Mutational analysis of a minibinder against a bacterial HxlR-type protein

The target was a bacterial protein containing an HxlR-type helix-turn-helix domain. Its binding site spanned helices, strands and a loop rich in proline and isoleucine, and presented both nonpolar surface and several arginines.

Target sequence: MDSECAPDTPFGYDAFRRHCMSHTVLEMLASKWVYLVVGALKPGRRRYGELQRKVEGITPKMLTQTLRVLERDGLVRREIFPVIPPRVEYELTDLGRNLADLLNQIRVWSEQHAPDIRDARARSLEGELAG

Starting sequence of the 75-residue binder: SWFERELEKINEEFLRIRRESKSKKEYKRNLRFLLKVIEELIKRVRKRKLSERTREEQIETIYNKIGGVLFLIQQ

Predicted structure:
């Protein structure tokens, strides 16, 4: 069980310390597949095949691994139905829903500011060509 | 239908594997072979003359079976 790694901080955890749980959470969030799978589960529980279809380009290997990480971290729960072969369904936990809301705000930000970023990239490229 | 019969073949093969495998190692080996058979069905569905909606629905159904088999392999 991980205790507070940064007791001198407001929450007891400091993402700038590699051994802190908050740092490892940020590492997990760096995966685009985490973002996309969490987003695909936001509307409600899904079967494995529905997730495969919703998340364009994800392989079964990556989907299974991503779901495993999310389950380990308490963000997703799995339910098994005893049919032939078993049916596996996934849904967000309350913590997972909290994360999904945060990730959705990041998505909206990216859509709102895409023109600004496009323009900044154009200015950067112009500087490179001038040099 | 053709697709329903192919799904029945997969279910029957799964049941045979569950019934006849003599060890956990053999069970998982047989499940991995079944996965390859299921993946080949995806290729066959993609080659059929189907509406895009029907093709997507059939492929989704196949992936649901893949998810179940992968779950059992990882037990």
């Amino acid at each position: 069980m991980d205790s507070e790694c940064a007791p001198d901080t407001p929450f007891g955890y400091d993402a700038f310390r590699r051994h802190c749980m908050s740092h490892t959470v940020l590492e997990m969030l760096a995966s685009k597949w985490v973002y996309l799978v969490v987003g695909a589960l936001k509307p409600g529980r899904r079967r494995y095949g529905e997730l495969q279809r919703k998340v364009e380009g994800i392989t079964p290997k990556m989907l299974t691994q991503t779901l495993r990480v999310l389950e380990r971290d308490g963000l997703v729960r799995r339910e098994i139905f005893p049919v032939i072969p078993p049916r596996v369904e996934y849904e967000l936990t309350d913590l997972g829903r909290n994360l999904a809301d945060l990730l959705n705000q990041i998505r909206v930000w990216s859509e709102q500011h895409a023109p600004d970023i496009r323009d900044a990239r154009a200015r950067s490229l112009e500087g490179e060509l001038a040099g | 239908s053709w697709f329903e019969r192919e799904l029945e073949k997969i279910n029957e093969e799964f049941l045979r594997i569950r019934r006849e495998s003599k060890s956990k190692k053999e069970y998982k080996r047989n499940l991995r072979f079944l996965l390859k058979v299921i993946e080949e069905l995806i290729k066959r569905v993609r080659k059929r003359k189907l509406s895009e909606r029907t093709r997507e629905e059939q492929i989704e159904t196949i992936y649901n079976k893949i998810g179940g088999v992968l779950f059992l392999i990882q037990q």

All structures, and every judgment that binding rose, fell or held steady, were computed rather than measured.

In the starting model, binder helix 1 rested on the target loop, with N11, F14 and L15 against target I84 and F14 also against P85. Binder helix 3 supplied the rest of the interface. Its E60, Y63 and N64 faced the region around target G49, its K65, V69 and L72 met the loop, and its F71 lay on the strands. Each mutant was made from the best design so far, termed the parent sequence, and all mutations were in the binder.

The R18→I, K65→F mutant was compared with the parent sequence, and its predicted binding was worse. Binder K65 had hydrogen-bonded to the backbone of target I84, which a phenylalanine side chain cannot do, although F65 still touched target P85. In helix 1, I18 lost the arginine's marginal contact with target I84. Binder F71 gained target P86, but binder L15 and V69 left the loop, suggesting a poorer fit there.

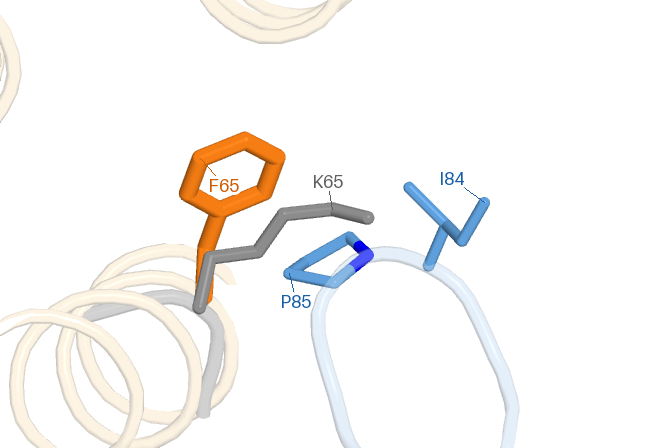
Binder K65→F beside target I84 and P85, with the old side chain in gray, the new one in orange and target residues in blue. Only one of the repeated predictions is pictured each time, with dashes for its possible hydrogen bonds; the text goes by what most predictions agree on, which may be fewer bonds.

In brief, the prediction for K65→M with G67→L was far worse binding. Binder G67, in helix 3, had only grazed target Y48 and V88. The mutant could not be placed reliably, so its contacts were unknown. Leucine may have needed more room than glycine left, and methionine could not donate lysine's hydrogen bond.

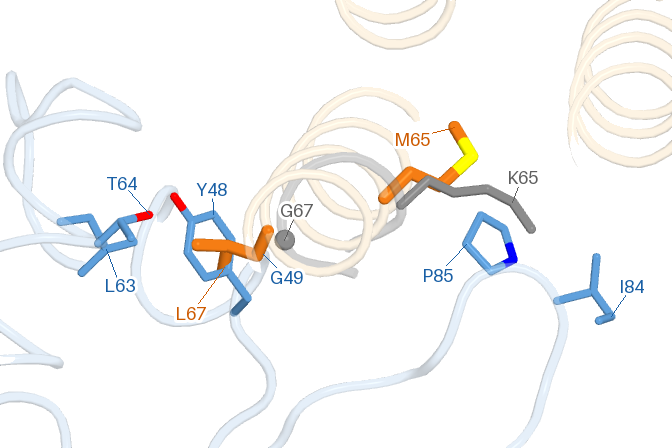
K65→M and G67→L overlaid on the parent pose, near target Y48, G49, L63, T64, I84 and P85.

K65→L with G67→V amounted to a large downgrade in predicted binding. Again, no dependable binding geometry emerged. Even the smaller valine may have crowded position 67, but because K65 was also replaced, neither position could be blamed alone.

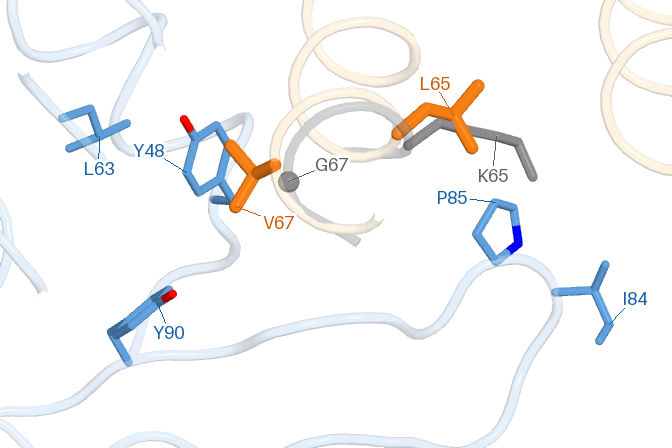
G67→V and K65→L overlaid on the parent pose, near target Y48, L63, I84, P85 and Y90.

For E60→Y with Y63→I, predicted affinity was diminished relative to the parent sequence. Binder E60 had lain against target G49 and E50 and formed a salt bridge with R53, while binder Y63 had contacted target Q52 and P60. The mutant's placement was uncertain, but loss of the charge pair and of the ring at position 63 were both plausible costs.

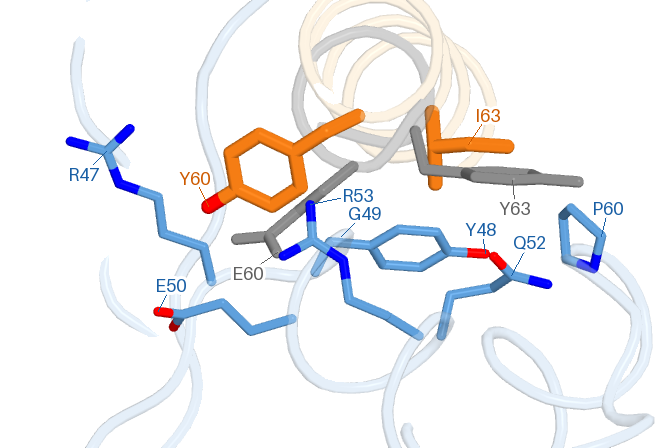
E60→Y and Y63→I with target G49, E50, Q52, R53 and P60.

When the L15→I, F71→Y mutant was assessed against the parent sequence, its computed binding was about equivalent. Binder I15 still met target I84, and binder Y71 retained target R78, I80 and V88 while adding P86. Both mutations preserved the aliphatic or aromatic character of their positions, which probably explained the tolerance. Neither was carried forward.

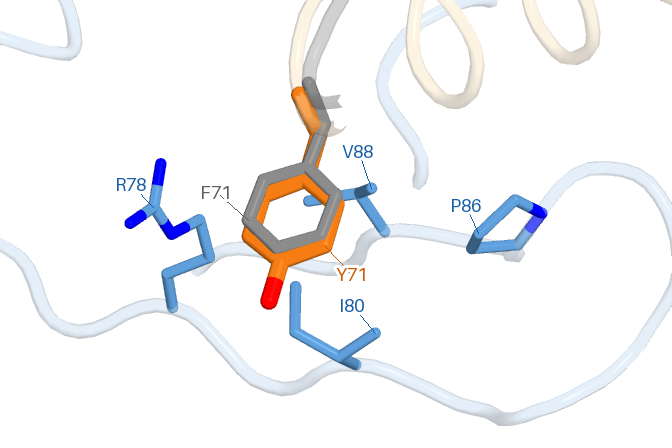
F71→Y with target R78, I80, P86 and V88.

The predicted result of L15→K with E56→F was, in a word, worse. Binder L15 had offered a nonpolar partner to target I84, whereas the charged K15 made no persistent contact. In helix 3, E56 had lightly touched target R53, and F56 found no stable partner. Each mutation appeared to remove a chemical match without supplying another.

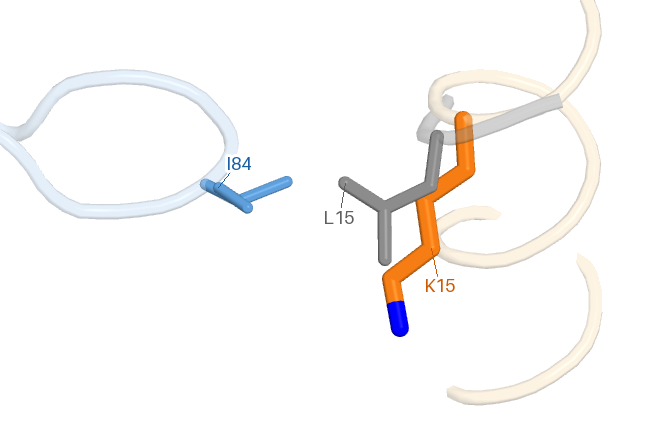
L15→K beside target I84.

N11→E with E60→K represented a downgrade in modelled binding. The mutant's position on the target was unresolved. Lysine put a positive charge where the binder had paired with target R53, and glutamate put a negative one where N11 had met nonpolar target I84, so either could have been unfavorable.

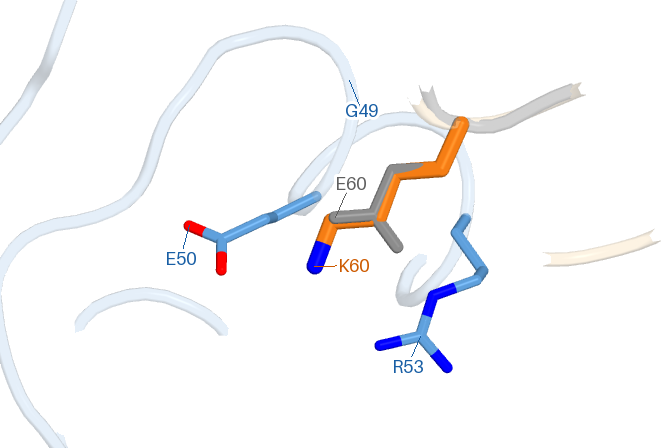
E60→K overlaid on the parent pose, near target G49, E50 and R53.

With N64→I and F71→M, expected affinity fell far below that of the parent sequence. Binder N64 had rested against target R47 and hydrogen-bonded to the backbone of G49. No trustworthy arrangement was obtained for the mutant, but isoleucine lacks a polar side chain for that bond, and flexible methionine may have covered target R78, I80 and V88 less well than a ring.

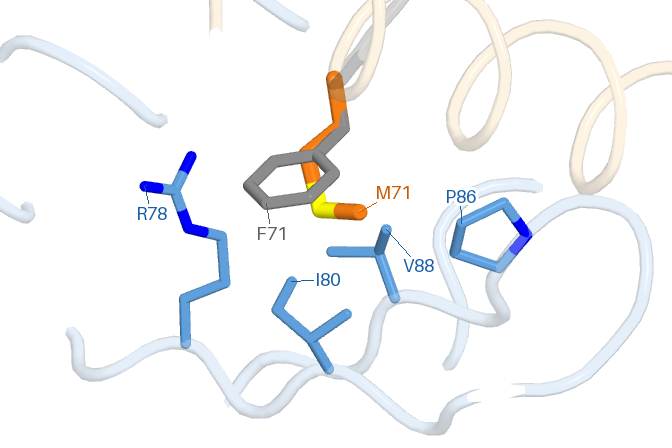
F71→M overlaid on the parent pose, near target R78, I80, P86 and V88.

The N64→D, L70→F mutant was evaluated against the parent sequence, and its predicted binding was far better. Aspartate, similar in shape to asparagine, kept the hydrogen bond to target G49 and added a salt bridge with R47. Farther along helix 3, L70 had only skimmed target Y48, P60 and T64, whereas the larger F70 settled against P60 and T64. Binder E60 also gained a salt bridge with target R47, and binder F71 reached target P86. Better charge pairing and fuller packing may both have contributed, although their effects were not separated. This mutant became the parent sequence.

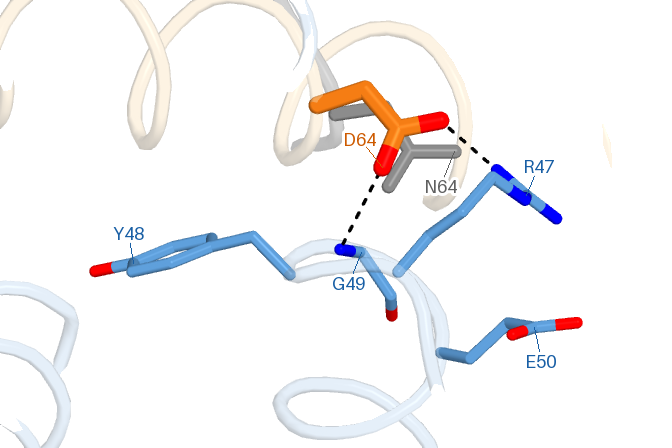
N64→D with target R47, Y48, G49 and E50.

Put simply, E60→P with F71→D was predicted to bind worse. Binder P60 touched target G49 and R53 but lacked the salt bridges to R47 and R53, and proline may also have strained helix 3. Binder D71 formed a salt bridge with target R78 and kept V88, but gave up I80 and P86. The new charge pair evidently did not offset the combined losses.

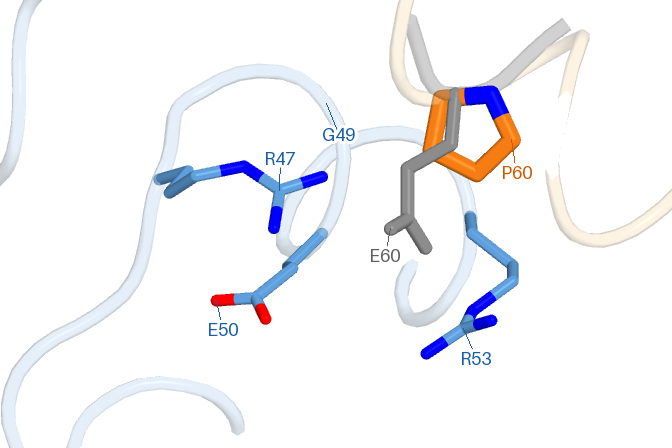
E60→P with target R47, G49, E50 and R53.

G68→W with V69→Y was a major downgrade in computed binding. Binder G68 had made only glancing contact with target P85, P86 and V88, and tryptophan engaged I80, P86 and V88. However, binder Y69 lost valine's contact with target P85, and binder F14 and L15 separated from the loop. The added bulk on helix 3 may have held that loop away from helix 1.

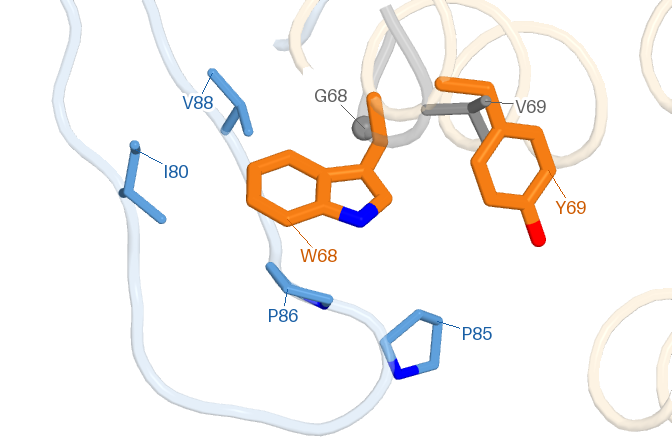
G68→W and V69→Y with target I80, P85, P86 and V88.

For L15→F with E60→L, predicted affinity was greatly diminished. Binder F15 still contacted target I84, although neighboring F14 lost target P85. Binder L60 touched only target G49. Removing the glutamate ended a close approach to the like charge of target E50 but sacrificed the salt bridges to R47 and R53, which probably mattered more.

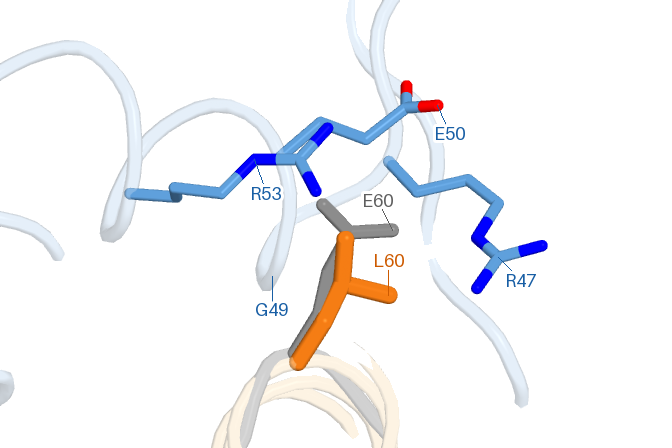
E60→L with target R47, G49, E50 and R53.

The G68→D, F70→Y mutant was weighed against the parent sequence, and its modelled binding was far worse. Binder Y70 preserved the contacts with target P60 and T64, and binder D68 formed a salt bridge with target R47. Meanwhile, the salt bridges from binder E60 to target R47 and from binder E56 to target R53 disappeared, as did the hydrogen bond from binder K65 to target I84. The aspartate may have competed for R47 and disturbed this network, though a cost from the tyrosine hydroxyl could not be excluded.

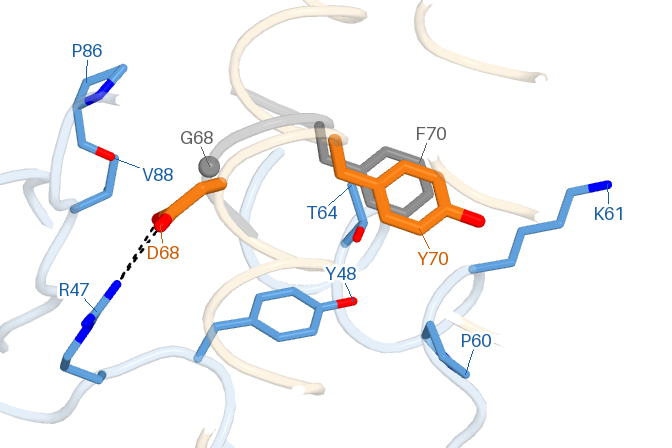
F70→Y and G68→D with target R47, P60, T64, P86 and V88.

In short, E56→R with G68→R gave far worse predicted binding. Binder R56 replaced the salt bridge to target R53 with a close pairing of positive charges, and binder R68 scarcely reached target P86. The binder shifted, bringing its F71 against target T64 and Y90 and taking its F14 and L15 off the loop. Repulsion at position 56 and crowding at position 68 were both possible causes.

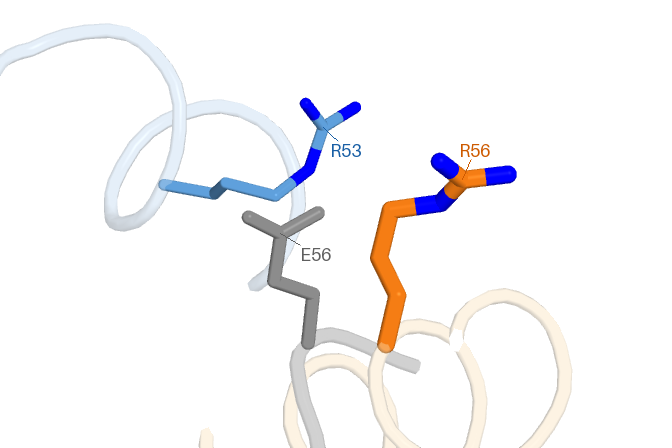
E56→R beside target R53.

F14→V with Y63→H amounted to an upgrade in predicted binding. In helix 1, the smaller V14 maintained contact with target I84 and P85. In helix 3, H63 stayed against target Q52 but no longer reached P60. These contacts did not explain the gain, and neither mutation was tested alone. Both were carried into the new parent sequence.

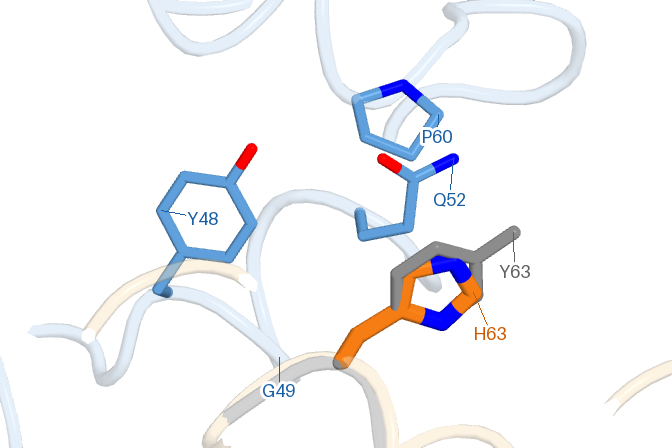
Y63→H with target Y48, G49, Q52 and P60.

With R18→I and Q74→E, predicted affinity was retained at about the same level. Binder I18 again lost the faint contact with target I84. Near the end of helix 3, Q74 had lain against target R68 and hydrogen-bonded to R78, and E74 formed salt bridges with both. The cost of removing water from the charged groups may have offset their attraction. The parent sequence was kept.

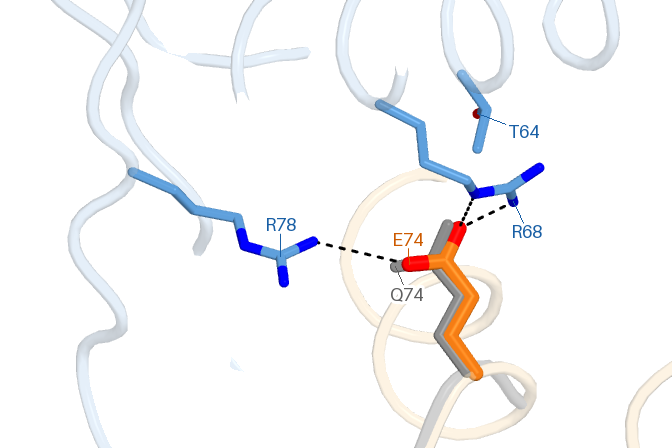
Q74→E with target T64, R68 and R78.

The best design overall carried F14→V, Y63→H, N64→D and L70→F. It was predicted to bind far better than the starting sequence, and its interface was modelled with confidence.

Final sequence: SWFERELEKINEEVLRIRRESKSKKEYKRNLRFLLKVIEELIKRVRKRKLSERTREEQIETIHDKIGGVFFLIQQ

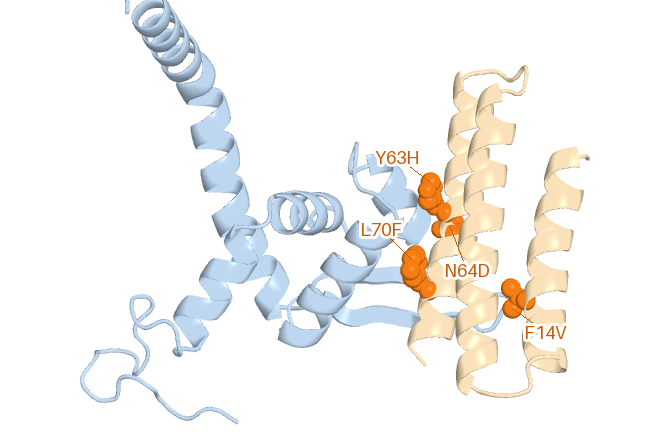
The final complex, with the target in pale blue, the binder in pale orange and side chains that differ from the start as orange spheres.

Because mutations were made in pairs, preferences at single positions remained inferences. On binder helix 3, the predictions favored acidic residues at 60 and 64, with both pairing with target R47, E60 also reaching target R53, and D64 bonding to the backbone of target G49. They favored phenylalanine at binder position 70 against target P60 and T64, and an aromatic ring at 71 over target R78, I80, P86 and V88. Histidine suited binder position 63 beside target Q52, and either glutamine or glutamate served at 74. The target loop from I84 to P86 was best matched by binder K65 and the moderately sized nonpolar side chains of V14, L15, V69 and L72. The predictions disfavored mutants that replaced binder G67, G68 or K65, removed the acid at 56 or 60, or placed a charge against target I84, and new salt bridges did not rescue mutants that lost established contacts.